# Designing a minibinder against a PadR-family regulator

The target is a DNA-binding transcriptional regulator of the PadR family: MTADKTDDDSYLDTSYWNGMIKMSLSRLFILRCLFEEPMHGYAITKRISELTSGCCAPTEGSLYPALNEFQKKGYVTSESRTVNGRERKTYKLTDRGEEAYRTGLEAWEETAEALLEAKKELELSG

The starting design is a 93-residue minibinder: DEEARSAAFARVIRLLRRLSEAARRDPGILQRFGDSLRRALRRNPARRKVLRQFEGVDFGDPDDLAEALYDAYDDFTEDDFELIEEIFEEELQ

In silico complex, binder last:
Amino acid sequence: MTADKTDDDSYLDTSYWNGMIKMSLSRLFILRCLFEEPMHGYAITKRISELTSGCCAPTEGSLYPALNEFQKKGYVTSESRTVNGRERKTYKLTDRGEEAYRTGLEAWEETAEALLEAKKELELSG
Amino acid sequence: DEEARSAAFARVIRLLRRLSEAARRDPGILQRFGDSLRRALRRNPARRKVLRQFEGVDFGDPDDLAEALYDAYDDFTEDDFELIEEIFEEELQ
């Protein structure tokens, strides 16, 4: 073994698996929120937490880099306005962003179906 | 740059969560943080945009404070977030 400094029980810890899921799905859930309606950054974070029972909200350090990348690539636009005396940037999904959302959702649907089948098989064995 | 700024922002938001948890034992801590923040920013005229971001914020409501910090992401520099971080840390001592 190369020096394995990680805890050896990480695969038995649901927090490890949830971290991997968050890394994979937080961008998709950002698009999902903006598909529902335009939102500012704090609202996106709260809505994802509500939709996913806390699983998949982007980390604080990853939210705005993800939104900025989406904007650079034309998946999202933003508009600034003054709200309660402070500047607020509201993000909106573009048509290209909706295409990206639908494509990502279809790809993950295939995986979700496979996982549900695996869980069914596991339950039958027990 | 954006990586450094986003990291500083993340540290501030994590400290806000800690301050909000501490408020369960010390209900006045959020208001004292707000008072400390306003004092620190008034002494630094170059940071008046930071002070204006918190005008009208209810410091007794951690959601209102968090929302103001999120709204500030594009306008604040890494140094602005680091000042706020220092004030949070001071109140958490």

Binder helix 1 lies along the target's E60, Y64, P65 and N68. Binder helix 4 runs across the target's H40, G41, Y42, L63 and Y64 and reaches a basic strand bearing R86, R88 and K89.

All structures and changes in binding here come from computation, not experiment. Each trial edits the template, the best design so far. Edited positions are always the binder's.

## 1. A66M

A66M leaves predicted binding about level, so the template stands. On helix 4, methionine rests against the target's Y42 as alanine does, and binder D63 gains packing against the same ring. There appears to be room for a longer side chain but little reward.

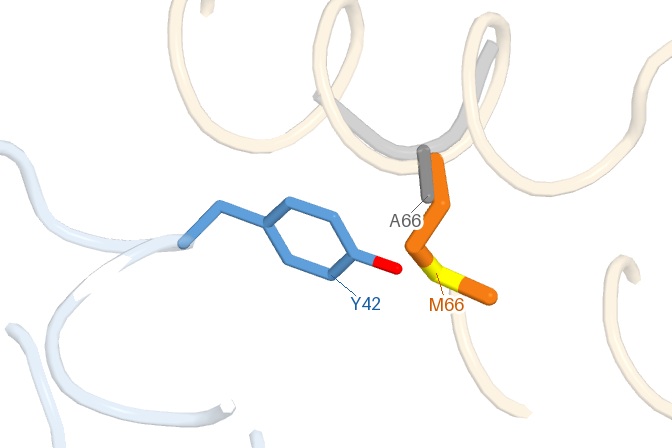
A66M beside target Y42, with the old side chain gray, the new one orange and target residues blue. The close-ups each come from a single predicted structure, whose polar contacts are dashed; the description keeps to bonds found in a majority of the models.

## 2. E2N/R14K/D63E/E67K

E2N/R14K/D63E/E67K is strongly disfavored by the calculation and is dropped. No reliable complex emerges. In the template, E2 and D63 hydrogen-bond to the target's N68 and Y42, R14 grazes its E60, and E67 forms salt bridges with its R86 and R88. A lysine facing those arginines is a plausible cause, though the edits cannot be separated.

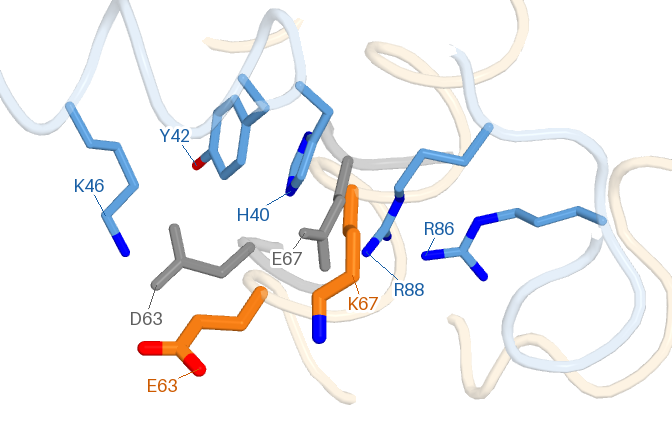
E67K and D63E laid onto the template's pose, near target H40, Y42, R86 and R88.

## 3. Y70W

Y70W brings a large predicted loss and is discarded. Y70, on helix 4, nestles among the target's G41, Y42, L63 and Y64, with a backbone hydrogen bond to Y64. Tryptophan yields no dependable pose, suggesting that its larger ring system fits this site poorly.

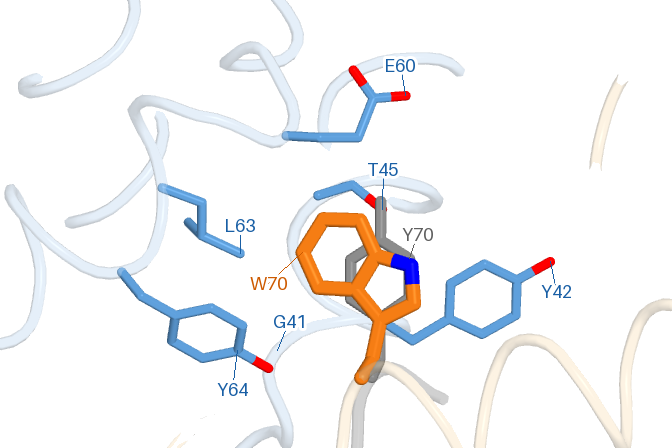
Y70W with target G41, Y42, L63 and Y64.

## 4. I13M

I13M makes little difference to the prediction and is not kept. Either side chain, projecting from helix 1, lies against the target's E60, so this contact seems to tolerate both a branched and a straight nonpolar group. Added packing between binder D74 and target K89 brings no clear benefit.

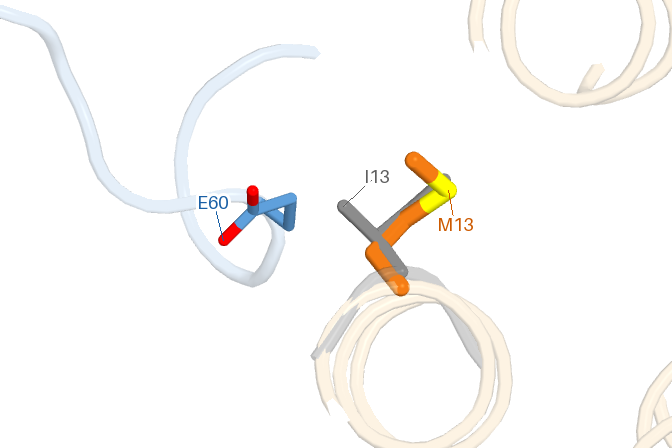
I13M next to target E60.

## 5. V57G

V57G comes out behind in the prediction, and valine stays. This loop residue only brushes the target's R86, and glycine has no lasting contact. So light a touch hardly explains the loss; glycine may also loosen the loop preceding helix 4.

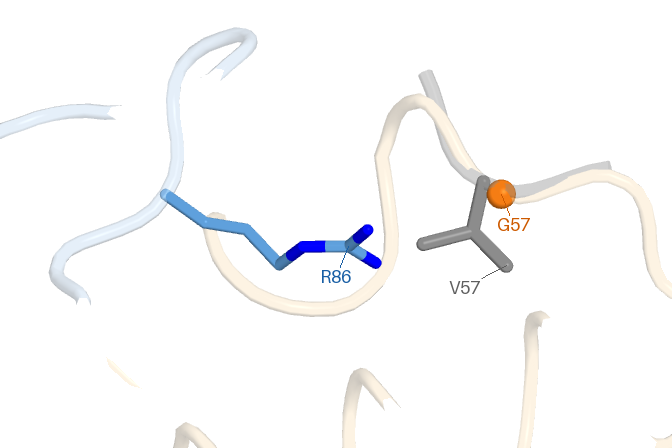
V57G near target R86.

## 6. E2L

E2L is expected to hurt badly and is set aside. Leucine cannot make glutamate's hydrogen bond to the target's N68, and the complex becomes uncertain. That peripheral contact is a thin explanation for so large an effect. An acid may also help stabilize the start of helix 1.

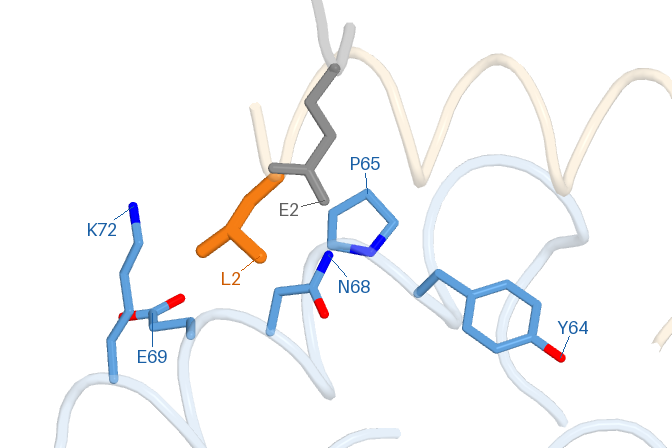
E2L laid onto the template's pose, near target P65, N68, E69 and K72.

## 7. F9M/Y70W/D71Y/Y73L

F9M/Y70W/D71Y/Y73L falls far behind in the prediction and is not adopted. No credible pose is found. The edits replace the binder's aromatic rings around target Y64 and remove D71's charge pairing with target R86 and R88. Since Y70W is damaging alone, little can be concluded about the others.

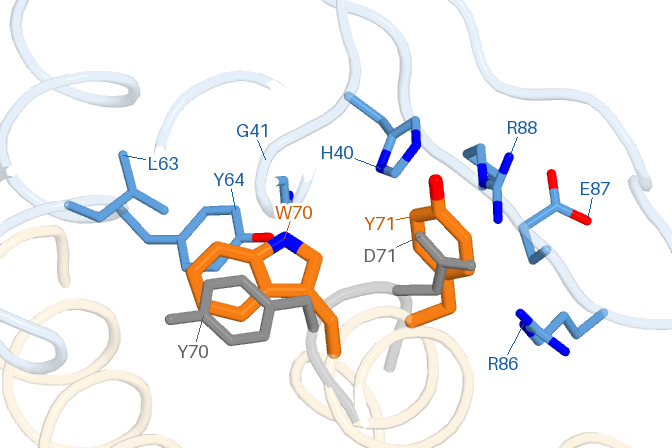
Y70W and D71Y laid onto the template's pose, with target Y42, Y64, R86 and R88.

## 8. E2F/V57W/D63Q/E67W

The calculation heavily disfavors E2F/V57W/D63Q/E67W, leaving the template in place and the variant without a trustworthy pose. Acids that bond to the target's N68, Y42, H40, R86 and R88 become neutral, and the loop gains a bulky ring. Lost charge pairing and crowding could both contribute.

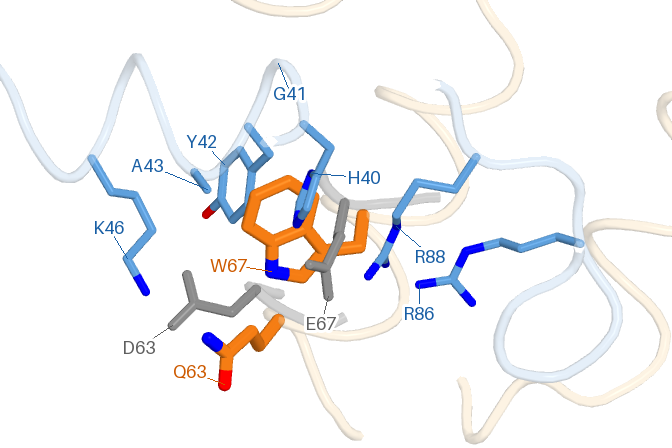
E67W and D63Q laid onto the template's pose, with target H40, Y42, R86 and R88.

## 9. F9I/R17Y/A68Y/Y73V

F9I/R17Y/A68Y/Y73V is a large predicted loss and goes no further. Smaller branched side chains replace rings that lean on target Y64, R17 gives up the charge that pairs with target E60, and tyrosine replaces a small alanine against target R86. Any of these might explain why the binder cannot be placed with confidence.

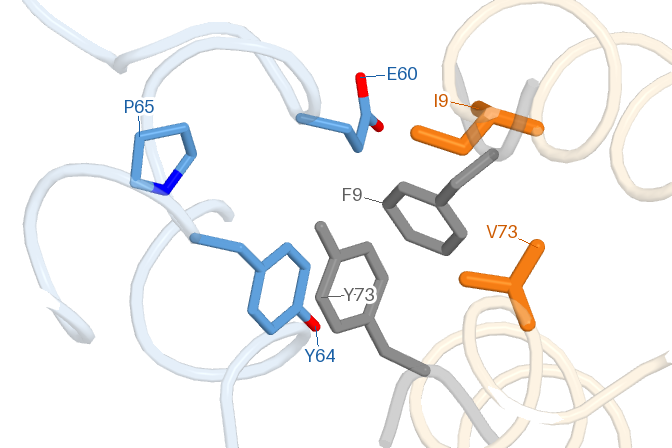
F9I and Y73V with target E60, Y64 and P65.

## 10. S6P

S6P comes out roughly even in the prediction and is not retained. Serine touches the target's P65, whereas proline holds no steady contact and the binder shifts. Binder F9 leaves target E60 and Y64 for N68, and A10 leaves E60, while binder I13 and L16 pick up target P65 and Y64. The new contacts seem to offset the old.

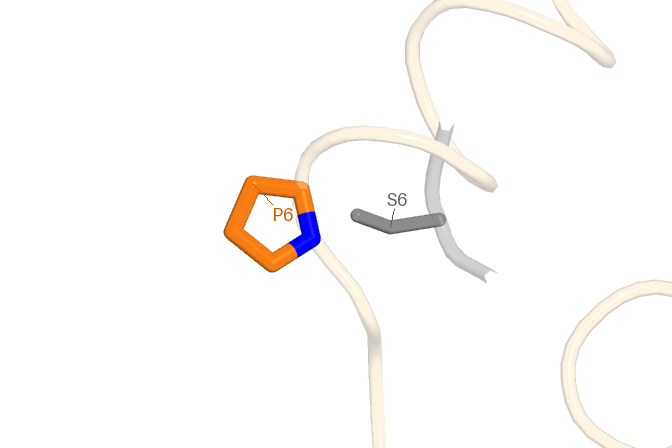
S6P, with the old binder laid onto the new pose and no target residue close enough to draw.

## 11. Y70M

Y70M is strongly disfavored by the calculation, so tyrosine remains. A flexible chain replaces the flat ring among target G41, Y42, L63 and Y64, and no convincing complex forms. Together with Y70W, this suggests that the site needs a particular shape, beyond mere hydrophobicity.

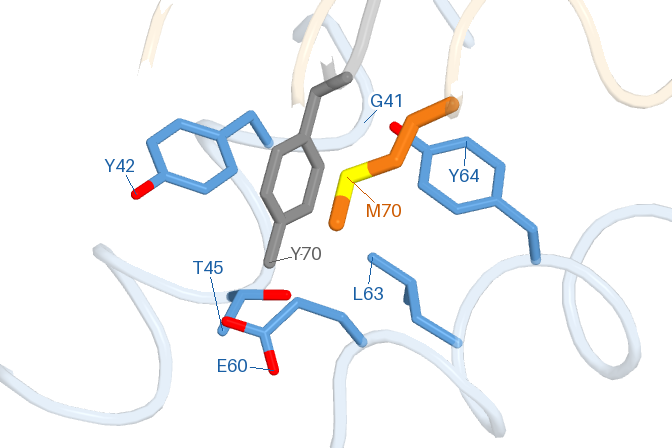
Y70M with target G41, Y42, L63 and Y64.

## 12. R24E/Q53W/G56T/A72G

R24E/Q53W/G56T/A72G comes out ahead in the prediction and becomes the template. On helix 3, W53 keeps glutamine's contact with target R86 and extends to E87. In the loop, T56 hydrogen-bonds to the backbone of target N84, where glycine had no steady contact. Binder R14 also gains a salt bridge with target E60, while positions 24 and 72 still make no lasting contact. A broad ring and a hydroxyl plausibly suit this exposed strand and loop, but no edit can be credited alone.

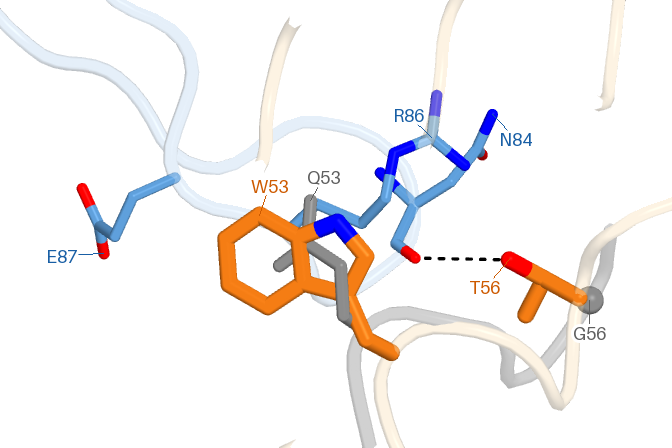
Q53W and G56T with target N84, R86 and E87.

## 13. A40E

A40E is about neutral in the prediction and is left out. Neither residue at this helix 2 position engages the target. Binder R14 loses its salt bridge with target E60, and binder Y70 its contact with target G41, apparently at little cost.

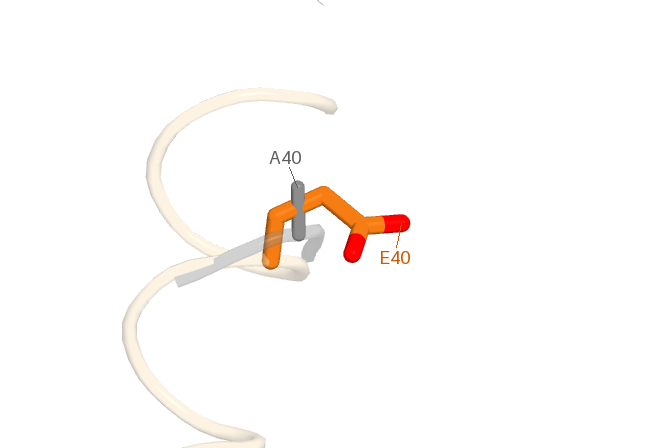
A40E, with no target residue close enough to draw.

## 14. F9Y/V57I/E67D/Y70F

F9Y/V57I/E67D/Y70F is expected to hurt severely despite its conservative chemistry, and the template holds. The pose is unresolved. Aspartate shortens the acid reaching target H40 and R88, position 70 loses its hydroxyl, position 9 gains one beside target Y64, and the loop residue near target R86 grows. Precise geometry may matter, though the responsible edit is unknown.

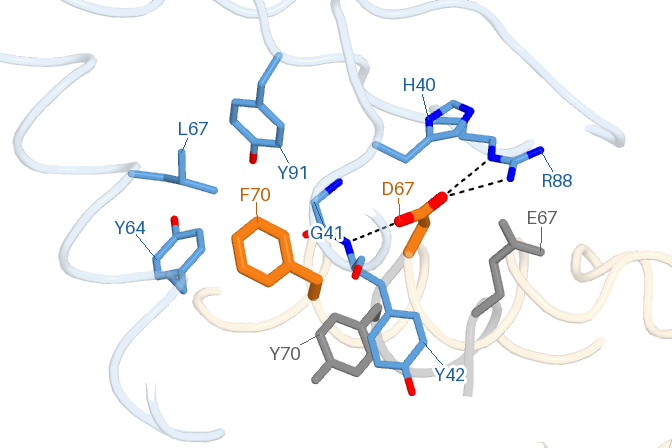
Y70F and E67D with target H40, Y42, Y64 and R88.

## 15. S6N

S6N is a predicted gain and is carried into the template. Asparagine keeps the contact with target P65 and adds a hydrogen bond to the backbone of target G61, which its longer amide probably reaches more easily than serine's hydroxyl. Binder R14 trades its salt bridge with target E60 for packing, and binder F9 loses touch with E60. The bond from binder E2 to target N68 also disappears, so it seems dispensable.

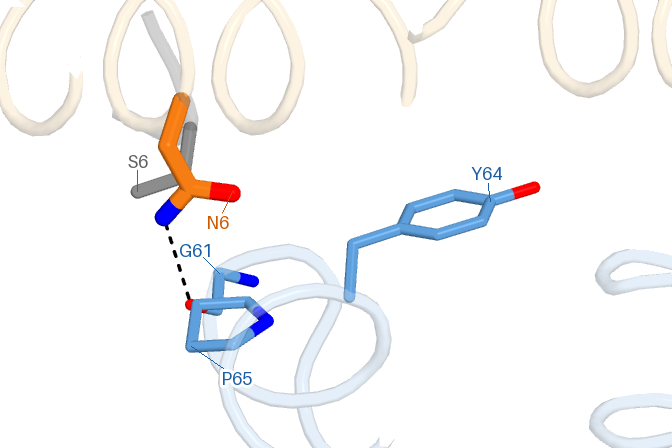
S6N with target G61, Y64 and P65.

## 16. F9M/A68R/D71L/D74M

F9M/A68R/D71L/D74M comes out far behind in the prediction and is rejected. The binder adopts a different pose, with M9 moving from target Y64 to T45 and T59. The salt bridges to target R86, R88 and K89 from positions 71 and 74 vanish: L71 settles on target Y64, and M74 skims target E60. Binder R68 puts positive charge beside target R86. Poor charge matching is a likely contributor.

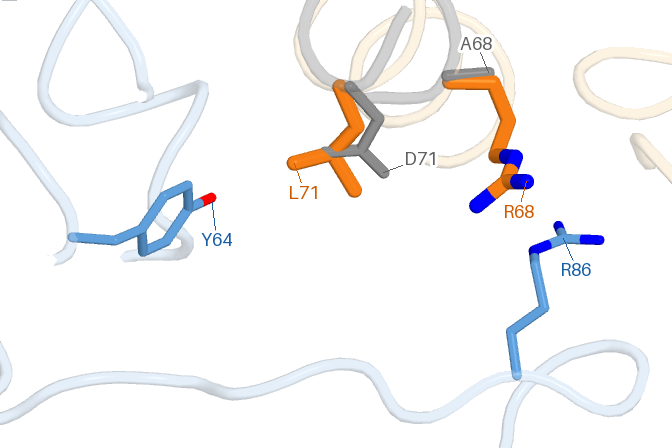
D71L and A68R with target Y64 and R86, the old binder laid onto the new pose.

## 17. F9Y/R17A/D71A/Y73F

F9Y/R17A/D71A/Y73F gives a large predicted loss and is not taken forward. No reliable pose remains. The alanines cannot form R17's salt bridge with target E60 or D71's with target R86 and R88, while the rings against target Y64 gain or lose a hydroxyl. Missing charges are a reasonable suspect, but their effect is not isolated.

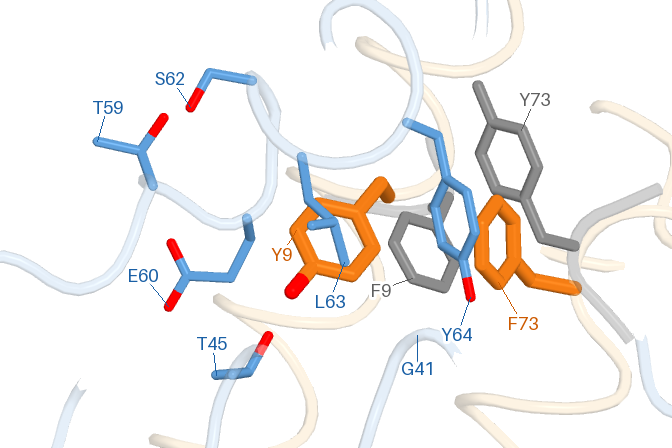
F9Y and Y73F laid onto the template's pose, near target T45, E60, L63 and Y64.

## The final design

The best design is the trial 15 template, S6N/R24E/Q53W/G56T/A72G relative to the start: DEEARNAAFARVIRLLRRLSEAAERDPGILQRFGDSLRRALRRNPARRKVLRWFETVDFGDPDDLAEALYDGYDDFTEDDFELIEEIFEEELQ

It comes out ahead of the starting design in the prediction, with a confidently modelled interface.

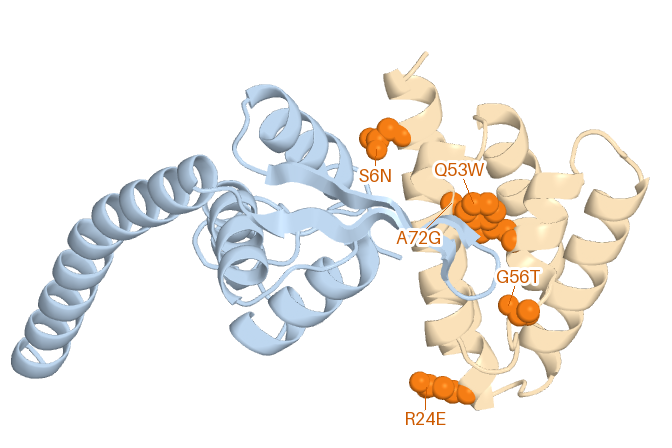
The final complex, with the target pale blue, the binder pale orange and side chains that differ from the start as orange spheres.

## What the target wants

The predictions favor tyrosine at binder position 70, set among target G41, Y42, L63 and Y64; tryptophan and methionine are each strongly disfavored. They also favor keeping binder F9 and Y73 against target Y64, acids at 67, 71 and 74 facing target R86, R88 and K89, and R17 opposite target E60. Evidence for these supporting positions comes only from combined edits.

At the edges, the calculation favors polar side chains that reach the target's backbone: N6 to G61, supported by a single edit, and T56 to N84, favored as part of a group that also puts W53 over target R86 and E87.

Methionine at binder position 13 or 66 offers no clear predicted gain. The predictions argue against leucine at 2, glycine at 57, and combinations that strip acids from helix 4 or point positive charge at the target's basic strand.